User: What surface of the chaperone NapD, from Oceanospirillales, does this nanobody cover?

Target sequence: MSKCTQQPIDICGLVILSKPDLMPQVKQQLTSIPGLVIHACDESGRMAVTIEDTSITNKNHLPTPVVDNIDNIWSIRGVVDVSLAYSHCE

Starting nanobody: EVQLQASGGGFVQPGGSLRLSCAASGADLDYGSFGWFRQAPGKEREFVSAINLGNRERHYYADSVKGRFTISRDNSKNTVYLQMNSLRAEDTATYYCAWGSILLRGGNYQYWGQGTQVTVSS

Model: It covers a helical face of NapD carrying Asp68, Asp71, Asn72, Trp74 and Ser75, along with nearby Ile33 and the loop holding Arg77. Numbering is sequential along each chain, with no antibody scheme. All structures and binding effects here are computed, not measured.

User: The nanobody starts as the working design. What does the mutation p.Arg105Asn do?

Model: It scores below the start. Arg105, in CDR3, forms a salt bridge with target Asp68, which a short, neutral asparagine cannot reproduce. The variant has no reliable pose, so that explanation is an inference.

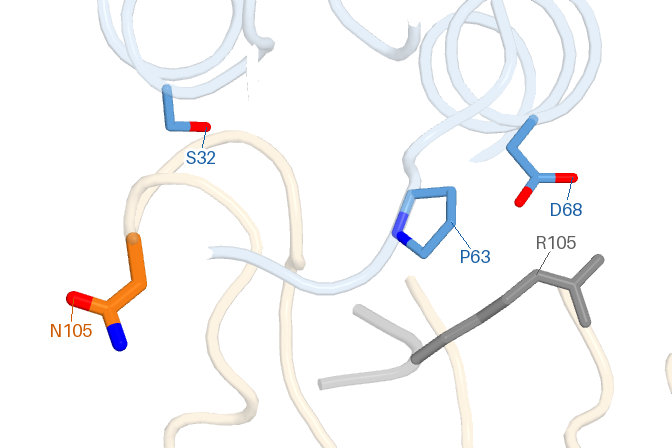
p.Arg105Asn laid onto the earlier pose, with the old side chain gray, the new one orange, and target Ser32, Pro63 and Asp68 blue. Dashes in these pictures mark polar contacts in a single prediction; only those that persist from model to model count as bonds in the text.

User: And p.Gly32Tyr, in CDR1?

Model: Predicted affinity falls. Gly32 makes a backbone-to-backbone hydrogen bond with target Ser75, an approach that may leave little room for a ring. The variant's placement is uncertain.

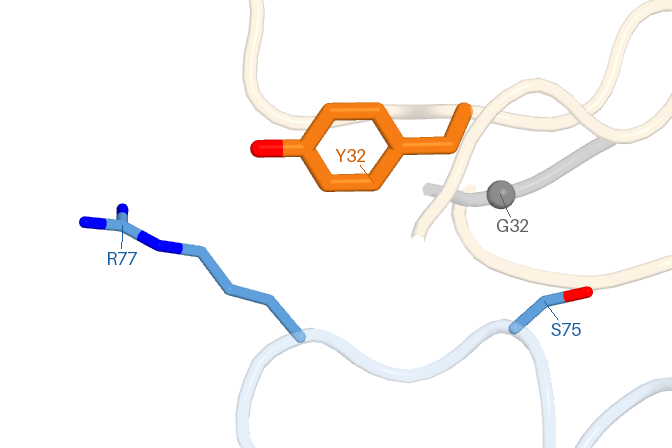
p.Gly32Tyr beside target Ser75 and Arg77.

User: What about p.Leu103Asn?

Model: It is predicted to impair binding. Leu103, in CDR3, rests against target Asp68 while its backbone hydrogen-bonds to Asn72. No clear pose emerges, but a smaller, polar side chain probably packs less well.

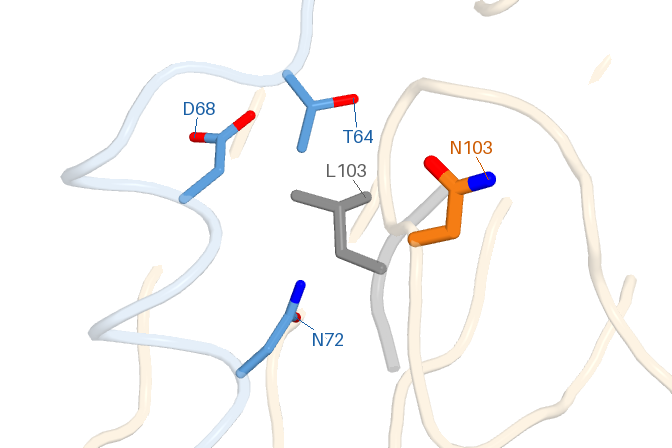
p.Leu103Asn overlaid on the earlier pose, with target Thr64, Asp68 and Asn72.

User: How does p.Asn52Arg fare in CDR2?

Model: It is inferior by the score. Asn52 hydrogen-bonds to target Asn72. Arginine might seem suited to nearby target Asp71, but the complex is not modelled convincingly; a long, charged side chain may be hard to accommodate.

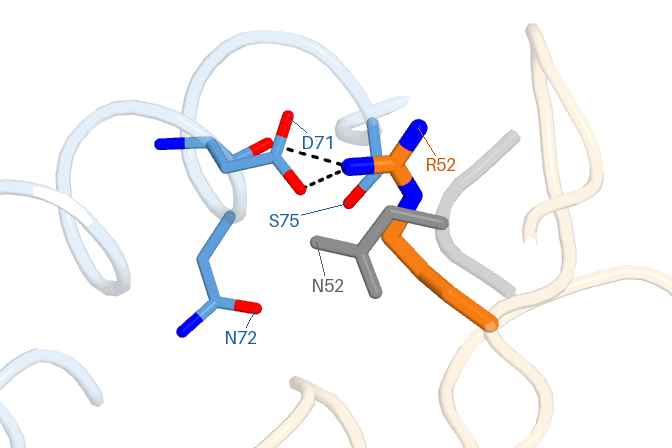
p.Asn52Arg near target Asp71, Asn72 and Ser75.

User: Back in CDR3, what does p.Leu103His give?

Model: An expected weaker binder, with no dependable pose. Histidine offers a ring, but a polar one, which may substitute poorly for leucine against target Asp68.

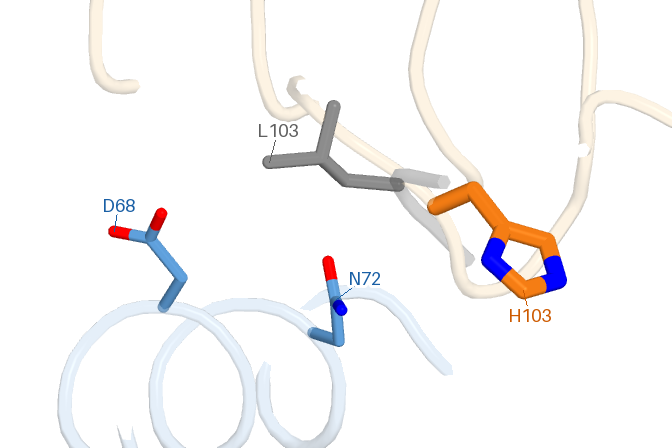
p.Leu103His with target Asp68 and Asn72.

User: And p.Leu103Phe/p.Leu104Phe together?

Model: The pair scores above the start and becomes the working design. Phe103 keeps the packing against target Asp68 and the backbone bond to Asn72. Leu104 has no consistent contact, whereas Phe104 reaches target Pro34, and proline is a good partner for aromatic rings. That could explain the gain, but this step cannot separate the two mutations.

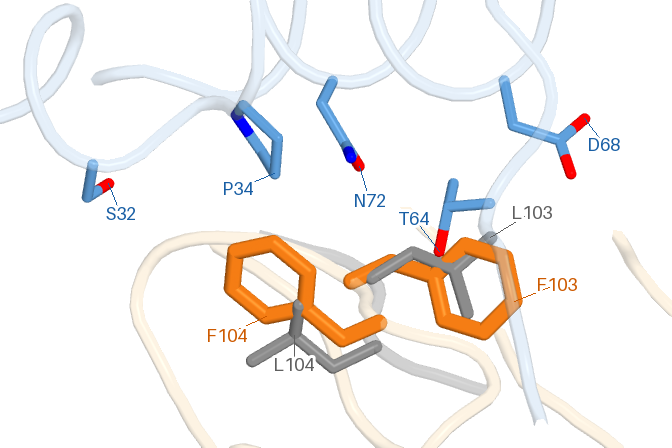
p.Leu103Phe/p.Leu104Phe with target Ser32, Pro34, Thr64, Asp68 and Asn72.

User: What happens with p.Ser101Phe, in the same loop?

Model: Predicted affinity falls sharply. Ser101 only grazes target Gln29 and Ser75, but light contact need not mean spare room. The variant cannot be placed reliably, perhaps because the ring crowds the interface or distorts CDR3.

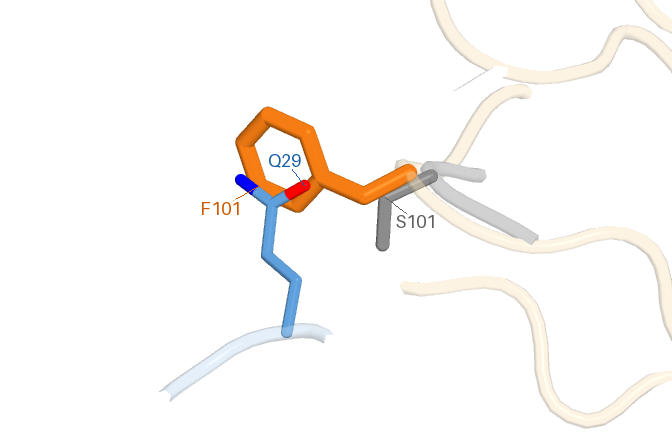
p.Ser101Phe beside target Gln29.

User: And p.Ser101Tyr?

Model: It also scores far below the working design, with an unresolved pose. Tyrosine retains a hydroxyl, but on a much larger side chain, so bulk is the likely shared problem.

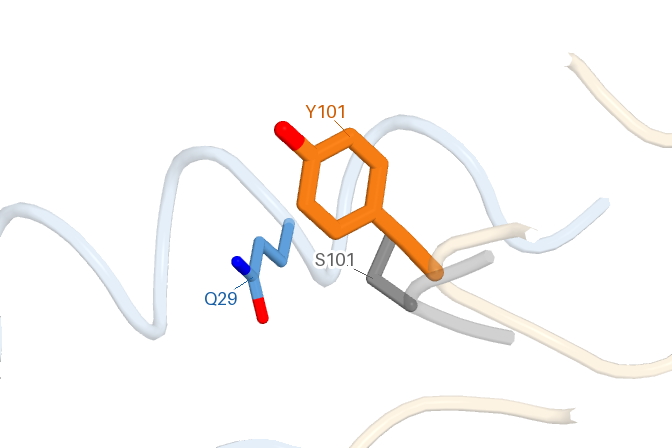
p.Ser101Tyr beside target Gln29.

User: What does p.Arg105Leu do?

Model: It is expected to be a much weaker binder. Arg105 now packs against target Pro65 and makes a backbone hydrogen bond to Thr64, besides its salt bridge to Asp68. Leucine gives no trustworthy pose. Like asparagine, it lacks arginine's charge and reach, which points to the salt bridge.

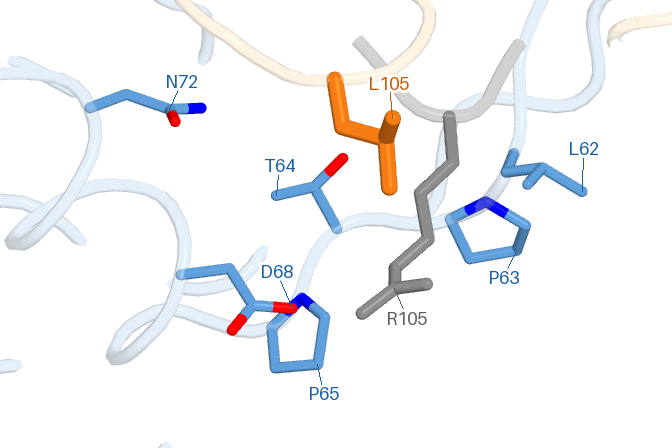
p.Arg105Leu with target Leu62 through Pro65, Asp68 and Asn72.

User: How about p.Ile102Phe?

Model: It is predicted to improve binding and joins the working design. Ile102, in CDR3, lies against target Ile33, Asn72 and Ile76. Phenylalanine keeps all three and adds Gln29 and Ser32, so its broad ring appears to fill this partly hydrophobic site more completely.

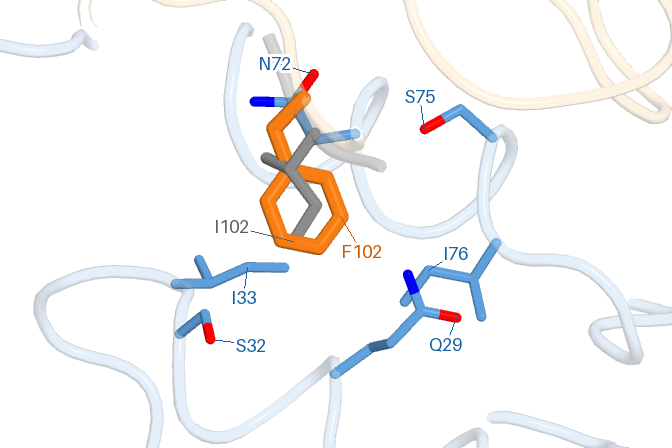
p.Ile102Phe among target Gln29, Ser32, Ile33, Asn72, Ser75 and Ile76.

User: Next door, what about p.Phe103Gln?

Model: It is far inferior by the score, and its pose is undetermined. Glutamine could still offer a backbone bond to target Asn72, so the likelier loss is the ring's nonpolar surface against Asp68.

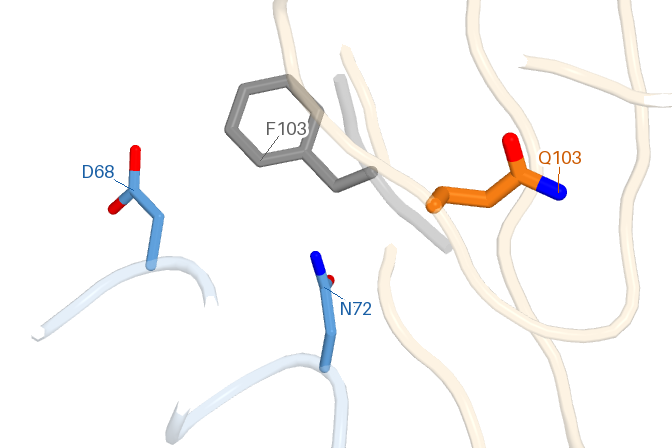
p.Phe103Gln with target Asp68 and Asn72.

User: And p.Phe102Leu?

Model: Predicted affinity falls steeply. Leucine still touches target Ser32, Ile33 and Asn72, but gives up Gln29 and Ile76. Two hydrogen bonds also disappear: nanobody Asn52 to target Asn72, and the backbone of nanobody Ser101 to target Ser75. Hydrophobicity alone seems insufficient; the ring may also hold its neighbors in place.

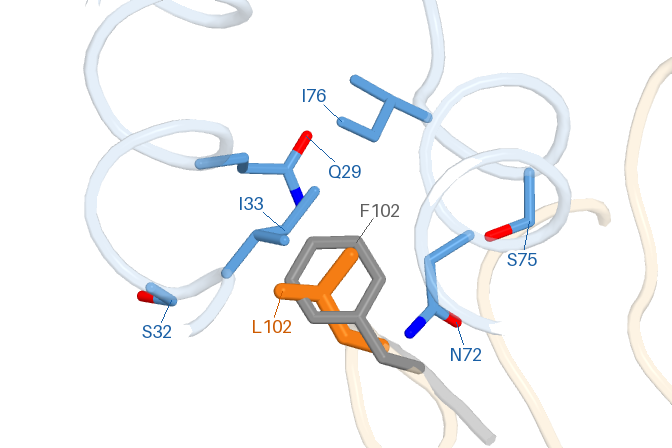
p.Phe102Leu among target Gln29, Ser32, Ile33, Asn72, Ser75 and Ile76.

User: What comes of p.Ser101Gly?

Model: It scores below the working design, where Ser101 now hydrogen-bonds to target Gln29. Glycine loses that bond but keeps the backbone bond to Ser75. Nanobody Arg58 also stops packing against target Asp71, and nanobody Phe102 against target Ser32. Taken with the aromatic variants, this suggests a need for a small polar side chain.

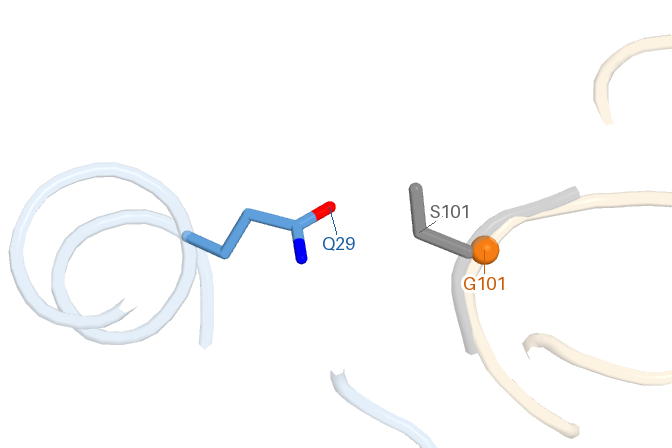
p.Ser101Gly beside target Gln29.

User: What is the outcome of p.Phe103Lys?

Model: It is predicted to impair binding severely. Phe103 lies against target Asp68, so a positive charge looks plausible, yet no convincing pose results. This position seems to need packing more than an opposite charge.

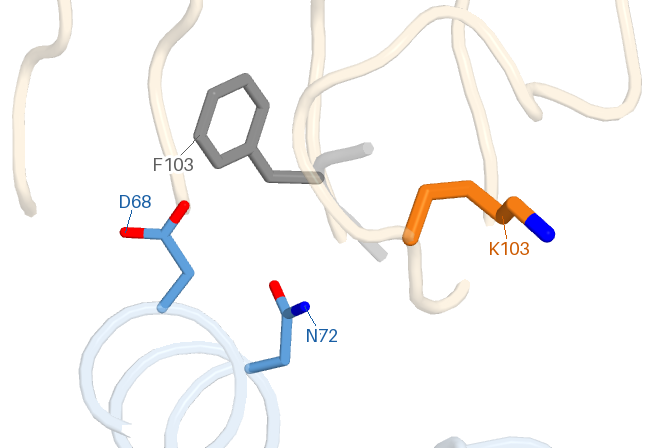
p.Phe103Lys superimposed on the earlier pose, with target Asp68 and Asn72.

User: And p.Gly54Tyr, in CDR2?

Model: It scores far below the working design. Gly54 just brushes target Trp74 and Ser75. Tyrosine packs against Ser75, but the nanobody shifts: its Asp28 and Tyr31 lose target Arg77, and its Gly32 loses the backbone bond to Ser75. The ring apparently fits only by displacing the binder.

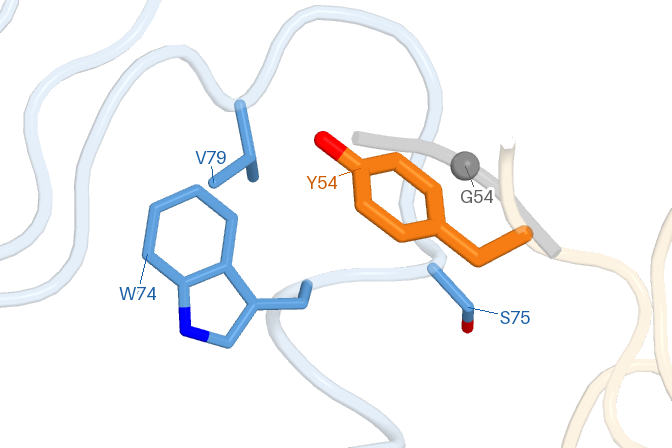
p.Gly54Tyr near target Trp74, Ser75 and Val79.

User: What about p.Arg56Ala/p.Arg105Phe?

Model: This variant is expected to be a far weaker binder. It removes both the long CDR2 side chain lying on target Trp74 and the CDR3 charge paired with Asp68. No pose is credible, and the loss cannot be assigned to either mutation alone.

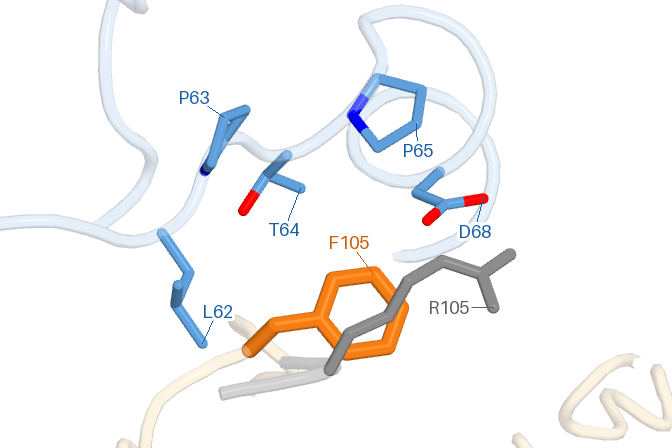
p.Arg105Phe laid onto the earlier pose, with target Leu62 through Pro65 and Asp68.

User: How does p.Tyr31Asn fare?

Model: Predicted affinity drops markedly. Tyr31, in CDR1, packs against target Ser75 and Arg77. Asparagine probably cannot cover the same surface, though the variant's placement is too uncertain to show it.

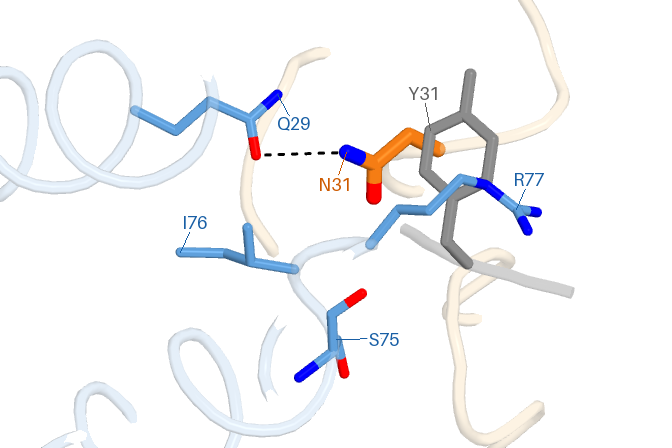
p.Tyr31Asn with target Gln29, Ser75, Ile76 and Arg77.

User: And p.Phe103Asn?

Model: It is much inferior by the score, again without a settled pose. Like the other polar replacements here, it presumably cannot match the nonpolar packing against target Asp68.

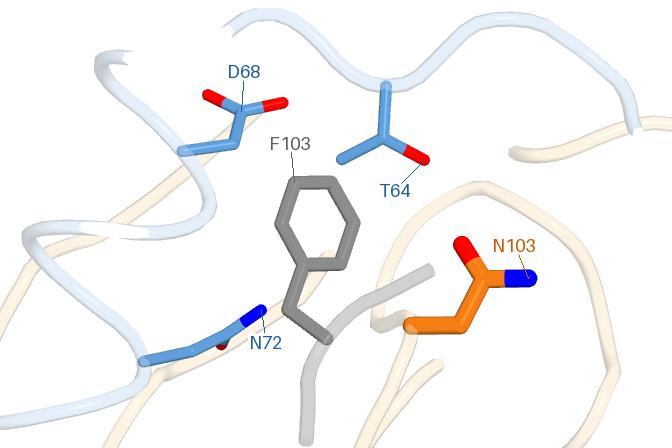
p.Phe103Asn overlaid on the earlier pose, with target Thr64, Asp68 and Asn72.

User: What does p.Asn52Leu do?

Model: Predicted affinity rises, and the mutation enters the working design. Leucine trades the hydrogen bond to target Asn72 for packing against Asp71, Asn72 and Ser75, while nanobody Phe104 gains contact with target Thr64. Compact, nonpolar bulk seems to fit where arginine does not. However, nanobody Asp28 and Tyr31 lose target Arg77, and Gly32 loses its bond to target Ser75. These losses also accompany p.Gly54Tyr, so they cannot alone explain either outcome.

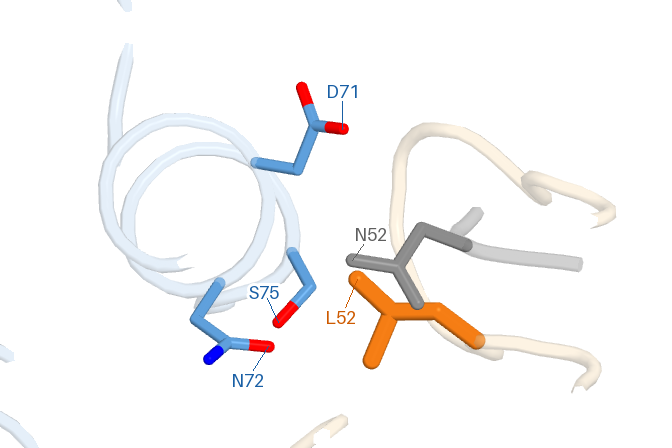
p.Asn52Leu with target Asp71, Asn72 and Ser75.

User: Which design is best overall?

Model: The one carrying p.Asn52Leu/p.Ile102Phe/p.Leu103Phe/p.Leu104Phe. It scores far above the start, although its predicted interface is only moderately certain.

Final nanobody: EVQLQASGGGFVQPGGSLRLSCAASGADLDYGSFGWFRQAPGKEREFVSAILLGNRERHYYADSVKGRFTISRDNSKNTVYLQMNSLRAEDTATYYCAWGSFFFRGGNYQYWGQGTQVTVSS

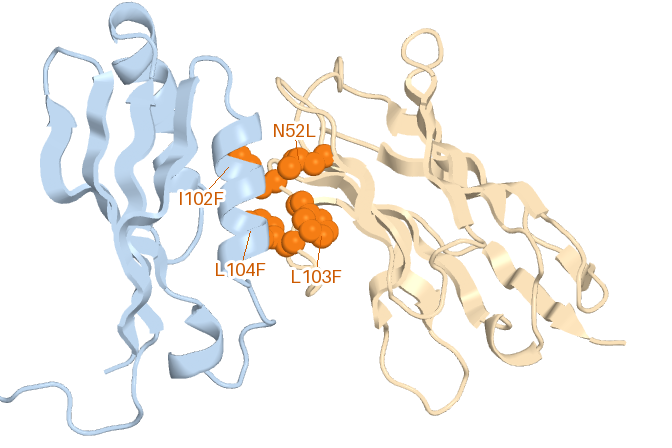
The whole final complex, with the target pale blue, the binder pale orange, and side chains that differ from the start as orange spheres.

User: So what does this target want from a binder?

Model: The predictions favor nonpolar packing, even against polar target residues. In CDR3, that means Phe102 against target Gln29, Ser32, Ile33, Asn72 and Ile76, Phe103 against Asp68, and Phe104 against Pro34 and Thr64, though the latter two rings are only introduced together. In CDR2, it means Leu52 against target Asp71, Asn72 and Ser75.

Around this core, they favor keeping nanobody Arg105 paired with target Asp68, and a small polar residue at 101. The final model also has nanobody Arg56 on target Trp74, Asn55 bonded to the backbone of target Ile76, and framework Tyr60 bonded to target Asp71, none of them tested alone.

In the nanobody, they argue against aromatic bulk at 32, 54 and 101, polar or charged residues at 103, leucine at 102, arginine at 52, and removing the charge at 105. They also favor keeping Tyr31, although its test precedes the loss of its contact with target Arg77.